# Side-chain replacements in a minibinder against ribosomal protein uS10

The starting design is a helical minibinder of 83 residues, modelled against small ribosomal subunit protein uS10 from Neorickettsia. All structures and binding effects described here, however plausible, are computed rather than measured.

Target sequence: MKKIRIKLKSFDSGILHRSTKEIVMAAKRNGALVSGPIPLPTRVSRYTVNKSPHVDKKSREQFQLAVHKCLLELSSFNAHLLSTFTNFQLPAGVDISVEVRDE

Starting design: MSVEELGRALGRRAAEESAGFAELFREQIDRHPDFEAYYEIVRDEADADWLEEIRRLVPDPEERRELMRVWWETLVEEMRAAQ

Modelled complex:
């Protein structure tokens, strides 16, 4: 039995969440069974900027680039649904990765 | 910080970062993986750098597994309570 694993990631949690909702709704409208969303552990990307040897820079000035990620698994789908997700139009700043798994 | 305290802190942070789909998460609650399935998904899909950092912080495999259990359970609890 095949499953579609969809990973989404974005620097913007709001866009990620809305995009995830759209994908879940689209999958359900096409009769797929949806598992998730499953939040994945993430790292906050950080820059260390040392402008001075003085200790007052312990709490560094940083861009915190949080990459938010989640995962969905879809089952009971057809080929049309798969092509829909490989061509899915998402807002700028959301990255989608679609993998078909044999299981 | 104990493994339990660390797991709860990380789980709460994940729930805060995921608050925007708390309603969807609750609608899907019966379709979320149990801990065993969640742990396998994380091992397959988490960033290698993240996995290595967790291995360094919690070298014992049994404690690392417990960390991930506490994380997942805290996340589910927090998302269930969110609005």
């Amino acid at each position: 039995m095949k499953k579609i694993r969809i990973k989404l990631k974005s620097f913007d949690s709001g866009i990620l969440h809305r995009s995830t909702k759209e994908i879940v709704m689209a999958a359900k409208r096409n009769g797929a069974l949806v598992s998730g969303p499953i939040p994945l552990p993430t790292r906050v990307s950080r820059y260390t900027v040392n402008k001075s040897p003085h200790v007052d820079k312990k709490s560094r000035e940083q861009f915190q680039l949080a990459v938010h990620k989640c995962l969905l698994e879809l089952s009971s789908f057809n080929a049309h649904l798969l092509s829909t997700f490989t061509n899915f139009q998402l807002p700028a700043g959301v990255d989608i990765s679609v993998e078909v798994r044999d299981e | 910080m104990s493994v339990e305290e660390l797991g709860r802190a990380l789980g709460r942070r994940a729930a805060e970062e995921s608050a925007g789909f708390a309603e969807l998460f609750r609608e899907q609650i019966d379709r979320h993986p149990d801990f065993e399935a969640y742990y396998e998904i994380v091992r397959d899909e988490a960033d290698a750098d993240w996995l290595e950092e967790i291995r360094r912080l919690v070298p014992d495999p049994e404690e690392r597994r417990e960390l991930m259990r506490v994380w997942w359970e805290t996340l589910v609890e927090e998302m269930r309570a969110a609005q």

Binder Phe21 and Leu24 lie between a target helix and target Pro37. Binder Gln28, Arg31, Pro33 and Tyr38 follow the target from Val34 to Ile38, while binder Trp50 and Trp71 meet target Pro41. Binder Glu45 forms salt bridges with target Arg5 and Lys7, and binder Asp47 with target Lys69. Replacements are always in the binder and are carried forward only where stated.

## F21M

F21M, in the loop before helix 2, leaves predicted binding about the same. Methionine touches target His17, Pro37 and Cys70 as phenylalanine does, suggesting that this site does not require an aromatic ring.

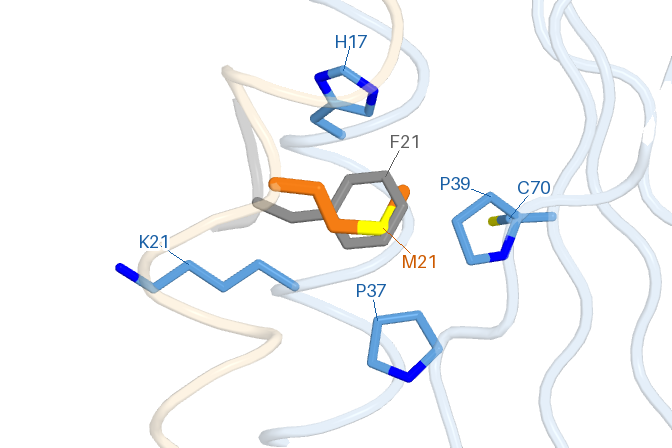
F21M, with the old side chain gray, the new one orange and target residues, including His17, Pro37 and Cys70, blue. In every panel, a dashed line is a polar contact in that particular model; only those that persist from model to model count as bonds in the text.

## E23D

With E23D in helix 2, the modelled interaction is essentially unchanged. Neither acid makes lasting contact with the target. A salt bridge appears between binder Glu27 and target Lys28, without evident benefit.

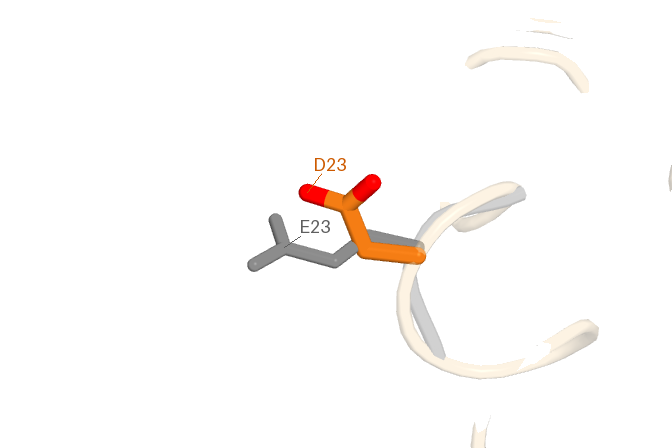
E23D, with no target residue near enough to draw.

## Q28Y

The Q28Y design, also altered in helix 2, is about as likely to bind, by the model. Glutamine's hydrogen bonds to target Lys28 and the Val34 backbone give way to tyrosine lying along target Ser35, Gly36 and Ile38. The broader packing may offset the lost bonds.

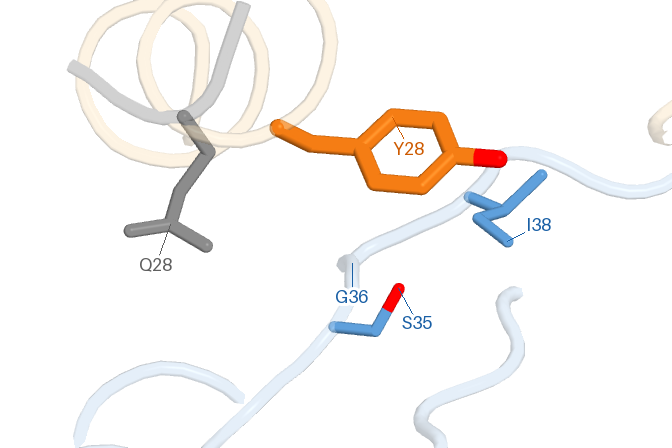
Q28Y beside target Ser35, Gly36 and Ile38, with the old binder overlaid on the new pose.

## D47Q

D47Q, in the loop after helix 3, makes the design less likely to bind, by the model. The neutral amide cannot form aspartate's salt bridge with target Lys69, and the binder is no longer placed reliably. The negative charge probably matters here.

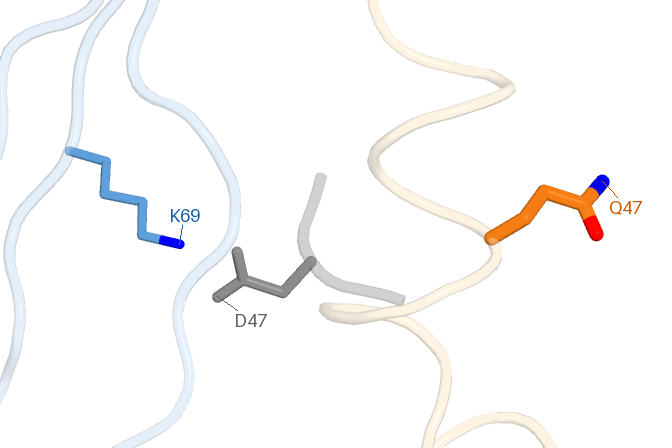
D47Q near target Lys69, with the variant overlaid on the earlier pose.

## A19G, G20V, Q28M and E45M

Together, A19G, G20V, Q28M and E45M make binding far less likely, by the model, and no dependable placement emerges. Methionine can reproduce neither the hydrogen bonds of binder Gln28 nor the salt bridges of binder Glu45 in helix 3. The other replacements alter a loop whose backbone bonded to target His17. No single cause can be separated out.

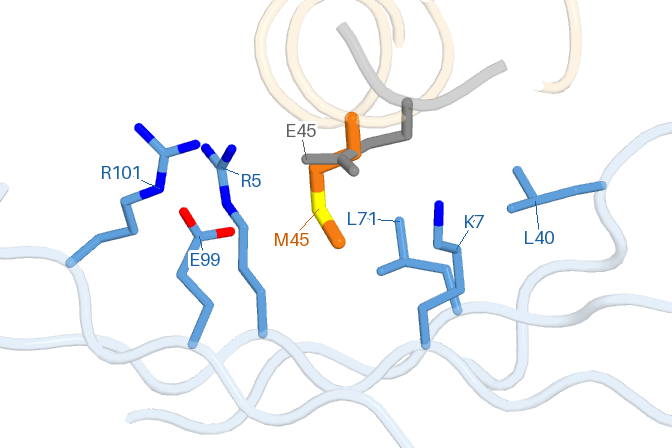
E45M among target Arg5, Lys7, Leu40 and Leu71.

## P33F

Predicted binding holds about level with P33F, in the loop after helix 2. The ring keeps proline's contact with target Ile38 and also reaches Ser35 and Gly36. Binder Arg31 loses its backbone hydrogen bond to target Ser35, so gains and losses may cancel.

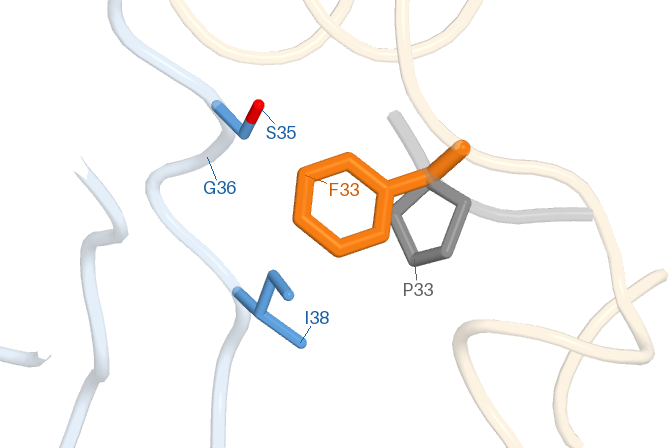
P33F beside target Ser35, Gly36 and Ile38.

## W71R

W71R, in helix 5, is predicted to bind more tightly and becomes the running best. Tryptophan rested against target Pro41, which arginine only grazes. Elsewhere, binder Glu17 gains a hydrogen bond to target Thr42 and binder Asp47 meets target Arg43, though some other packing is lost. The benefit may therefore be indirect.

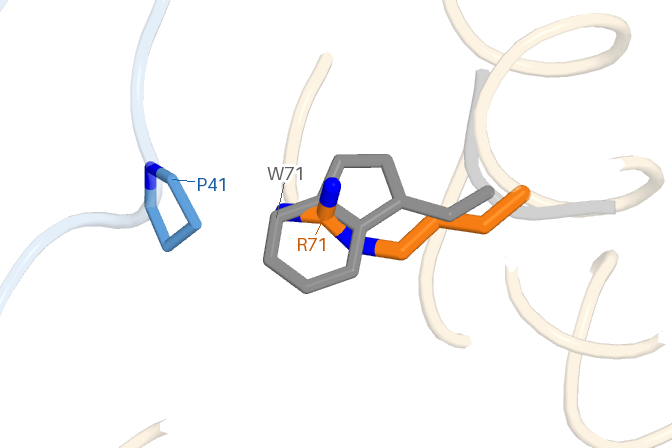
W71R near target Pro41.

## W50V

The modelled interaction gets stronger with W50V in helix 4, which joins W71R in the running best. Tryptophan had been left touching only target Pro41, whereas valine touches both Pro41 and Arg43. Binder Asp49 gains a salt bridge with target Arg43, perhaps because the smaller neighbour leaves it room.

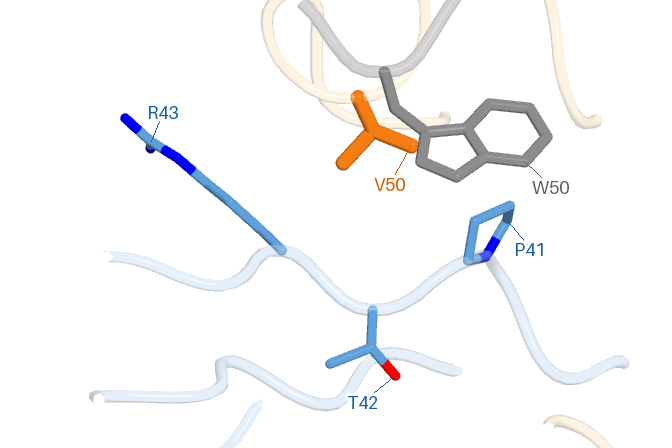
W50V beside target Pro41, Thr42 and Arg43.

## S18T, R31N, E45D and D47V

The design combining S18T, R31N, E45D and D47V is predicted to bind far more weakly. Binder Thr18 still touches target Pro39, and binder Asn31 keeps arginine's hydrogen bonds but not its packing. The shorter Asp45 loses the salt bridges to target Arg5 and Lys7, and Val47 leaves target Arg43. Disruption of these acidic positions is a plausible cause, but is not isolated.

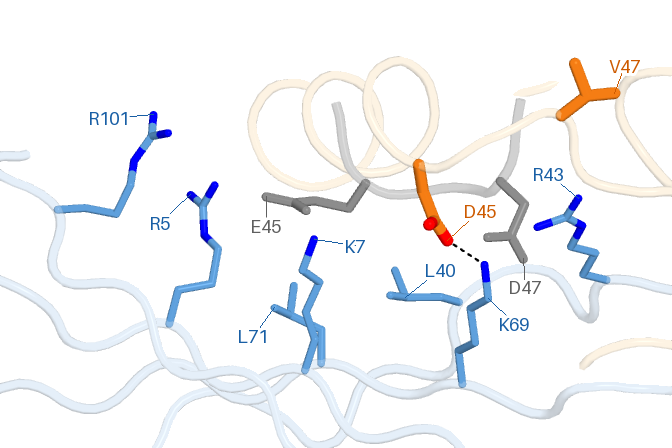
E45D and D47V with target Arg5, Lys7, Arg43 and Lys69.

## L10R, F21M, E23D and V42Y

With L10R, F21M, E23D and V42Y, the modelled interaction gets stronger, and all four enter the running best. Binder positions 10 and 23 remain off the interface. Met21 keeps target His17, Pro37 and Cys70 but gives up Leu16 and Thr20, while Tyr42 in helix 3 meets target Pro41 as valine did. Binder Gln28 gains hydrogen bonds to the target backbone at Val34 and Gly36. The credit belongs to the set as a whole.

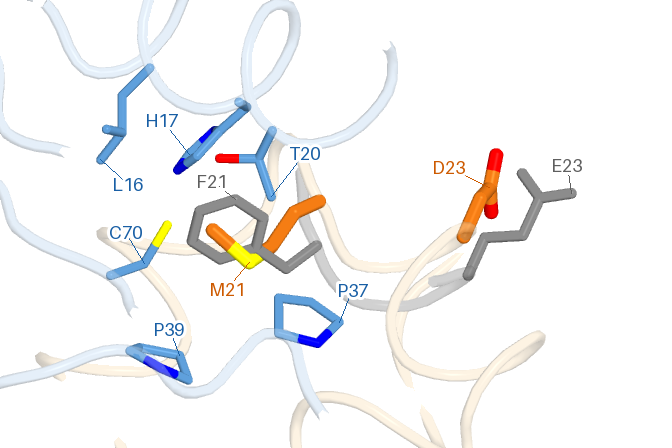
F21M and E23D, with target residues including His17, Pro37 and Cys70.

## S18T, M21D, D49E and V50W

By the model, a design with S18T, M21D, D49E and V50W is far less likely to bind. It has no well-defined position on the target. Aspartate brings charge to the site by target Pro37 and Cys70, tryptophan restores bulk near target Pro41, and glutamate lengthens the partner of target Arg43. Any of the replacements could contribute.

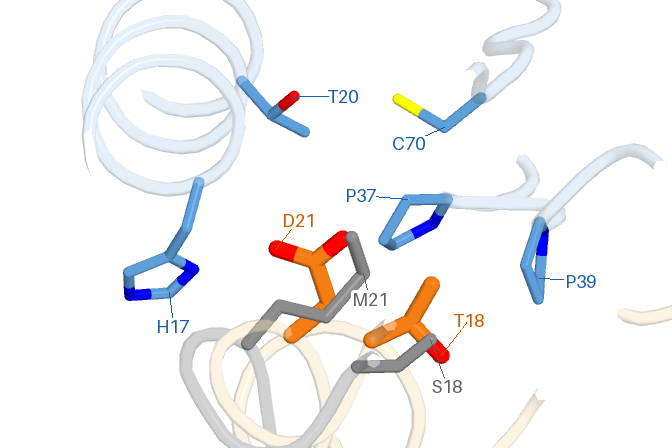
M21D and S18T near target His17, Pro37, Pro39 and Cys70.

## E27V

E27V, in helix 2, is predicted to bind far more weakly. Neither side chain touches the target consistently, so direct contacts do not explain the drop. Elsewhere, binder Arg31 loses hydrogen bonds to target Val34 and Ser35, and binder Met21 parts from target Cys70.

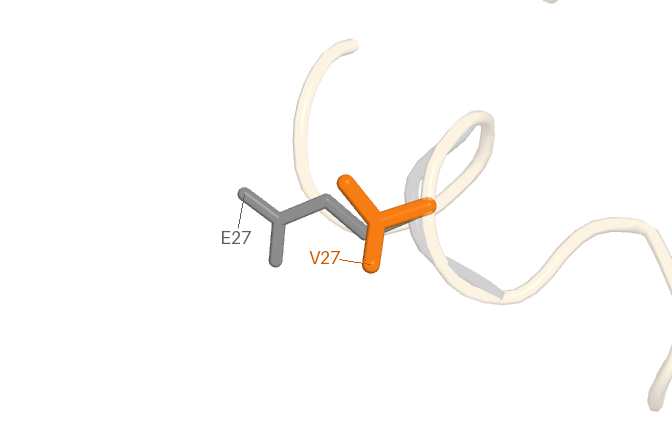
E27V, with no target residue within drawing range.

## L24K

After L24K in helix 2, binding is far less likely, by the model. Leucine nestled among target Thr20, Lys21, Val24 and Pro37, and with lysine the binder's placement becomes uncertain. A positive charge probably suits neither the nonpolar surface nor the adjacent target lysine.

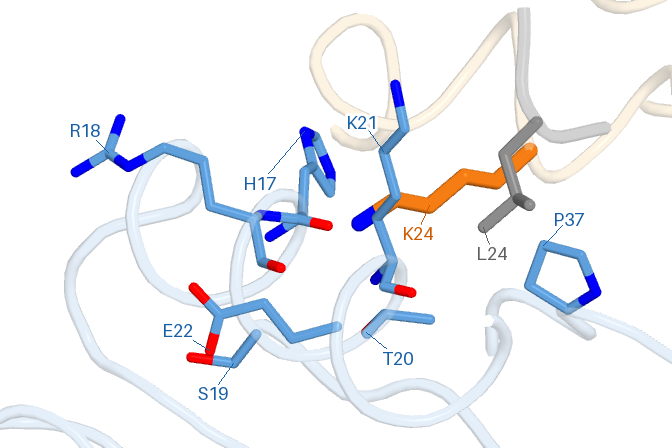
L24K near target Thr20, Lys21 and Pro37, with the variant overlaid on the earlier pose.

## E4V

The E4V design, changed early in helix 1, is far less likely to bind, by the model. Binder Glu4 had no persistent target contact, yet the variant cannot be placed with confidence. The contacts offer no explanation.

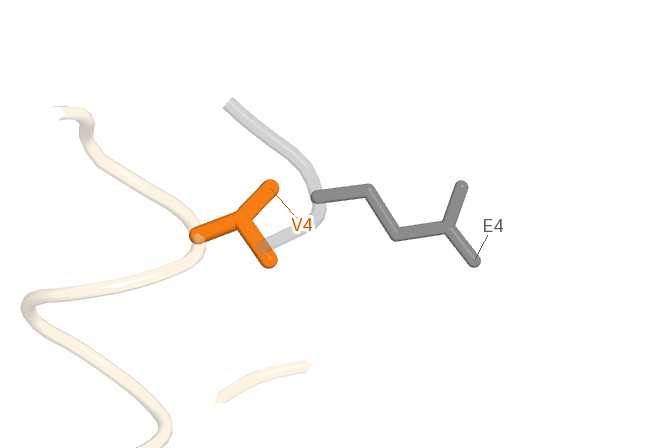
E4V overlaid on the earlier pose, with no target residue close enough to show.

## M21D

The modelled interaction gets far weaker with M21D alone. Aspartate leaves target Pro37 and Cys70 and hydrogen-bonds to target Ser13, Thr42 and His68. The binder shifts, its Leu24 losing target Val24 and its Gln28 losing bonds to target Lys28 and Val34. The new polar contacts apparently cannot replace a hydrophobic anchor.

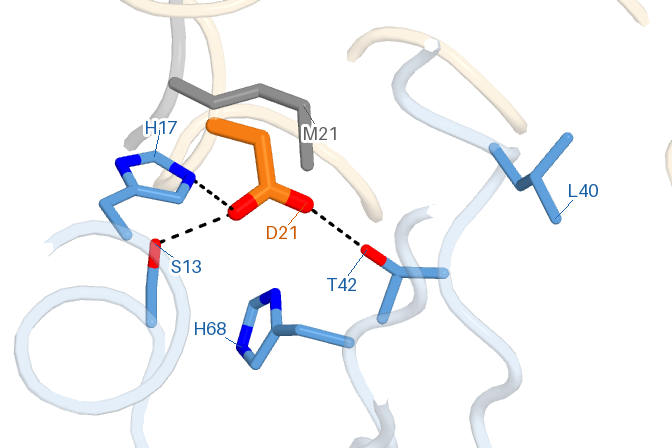
M21D with target Ser13, His17, Thr42 and His68, the old binder overlaid on the new pose.

## V50Y

V50Y, in helix 4, is predicted to bind more weakly. Tyrosine keeps target Pro41 but loses valine's contact with target Arg43. Taken with the tryptophan result, this suggests that a large ring fits less well than a compact side chain.

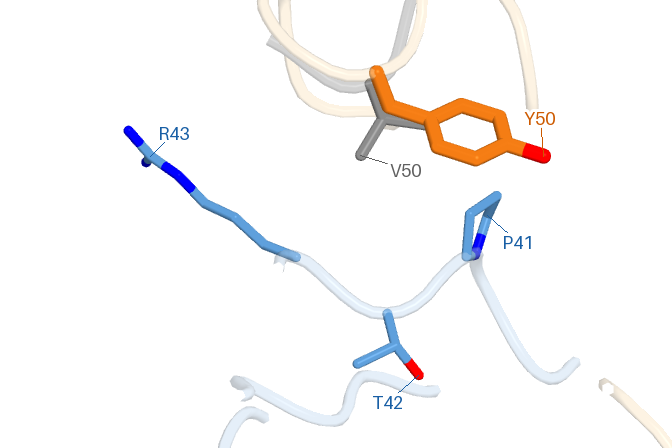
V50Y beside target Pro41, Thr42 and Arg43.

## E17T

With E17T in helix 1, the modelled interaction gets far weaker. Glutamate hydrogen-bonded to target Thr42, whereas threonine merely brushes that residue and target Ser13, His17 and His68. It is probably too short to keep the bond.

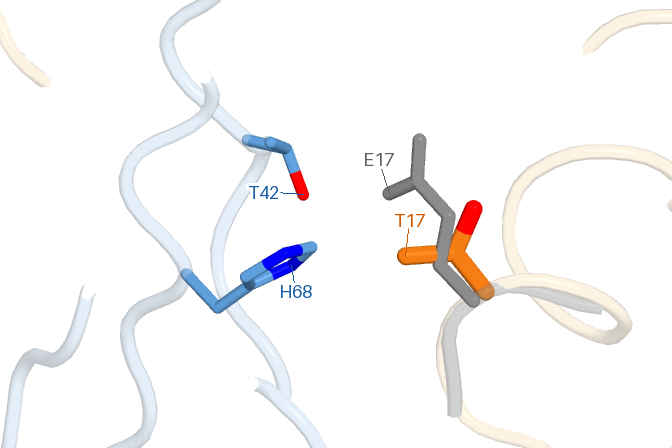
E17T near target Thr42 and His68.

## H32T

H32T, in the loop after helix 2, is predicted to bind more tightly and joins the running best. Histidine touched target Gly36 and bonded to the Pro37 backbone, while threonine makes no lasting contact. Binder Met21 now also reaches target Pro39, which may reflect better seating, but the contacts explain the gain only in part.

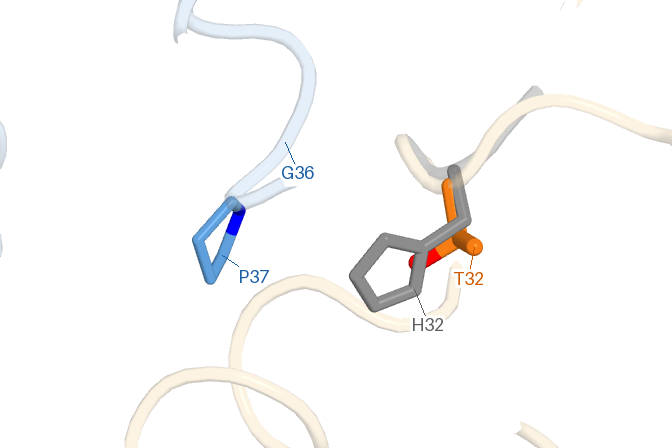
H32T beside target Gly36 and Pro37.

## Q28V

The modelled interaction gets weaker with Q28V in helix 2. Valine touches target Met25 and bonds through its backbone to target Lys28, but loses glutamine's hold on target Val34, Gly36 and Pro37. Since tyrosine was tolerated earlier, reaching this stretch may matter more than any particular hydrogen bond.

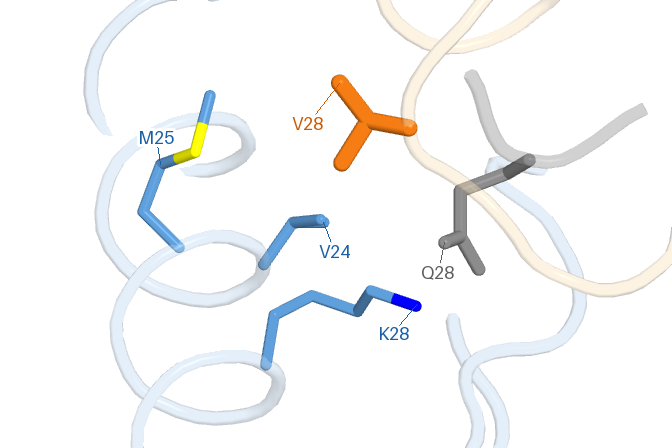
Q28V near target Val24, Met25 and Lys28, with the old binder overlaid on the new pose.

## L10R, F21M, E23D, H32T, V42Y, W50V and W71R together

The best design overall carries these seven replacements. It is predicted to bind far more tightly than the starting design, with a confidently modelled interface.

Final design: MSVEELGRARGRRAAEESAGMADLFREQIDRTPDFEAYYEIYRDEADADVLEEIRRLVPDPEERRELMRVRWETLVEEMRAAQ

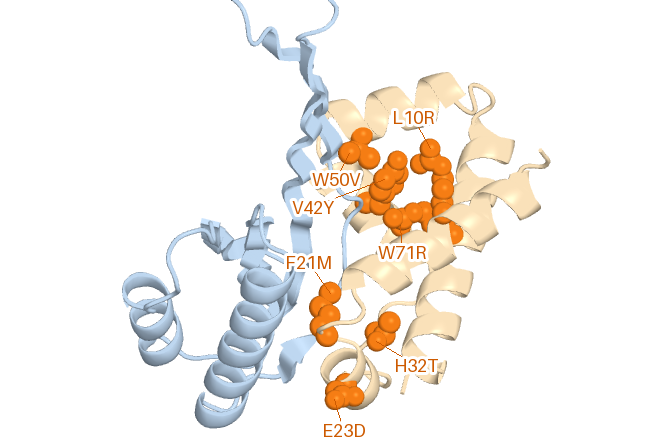
The final complex, with the target pale blue, the binder pale orange and side chains that differ from the start as orange spheres.

The predictions favor hydrophobic anchors around target Pro37: methionine or phenylalanine at binder position 21, and leucine at 24. Binder position 28 does best with a side chain that reaches target Gly36, such as glutamine, and position 50 with compact valine against target Pro41 and Arg43. Acidic binder residues complete the interface, with Glu17 at target Thr42, Glu45 at target Arg5 and Lys7, Asp47 at target Lys69 and Asp49 at target Arg43. Binder Thr32 and Arg71 are preferred despite limited direct contact.

The predictions disfavor charge at binder positions 21 and 24, large rings at 50, short side chains at 17 and 28, and loss of the acid at 47. Changes at 45 fare poorly too, though only combinations were tried. Valine in place of binder Glu4 or Glu27 is also strongly disfavored, so a position without target contacts is not necessarily free to change.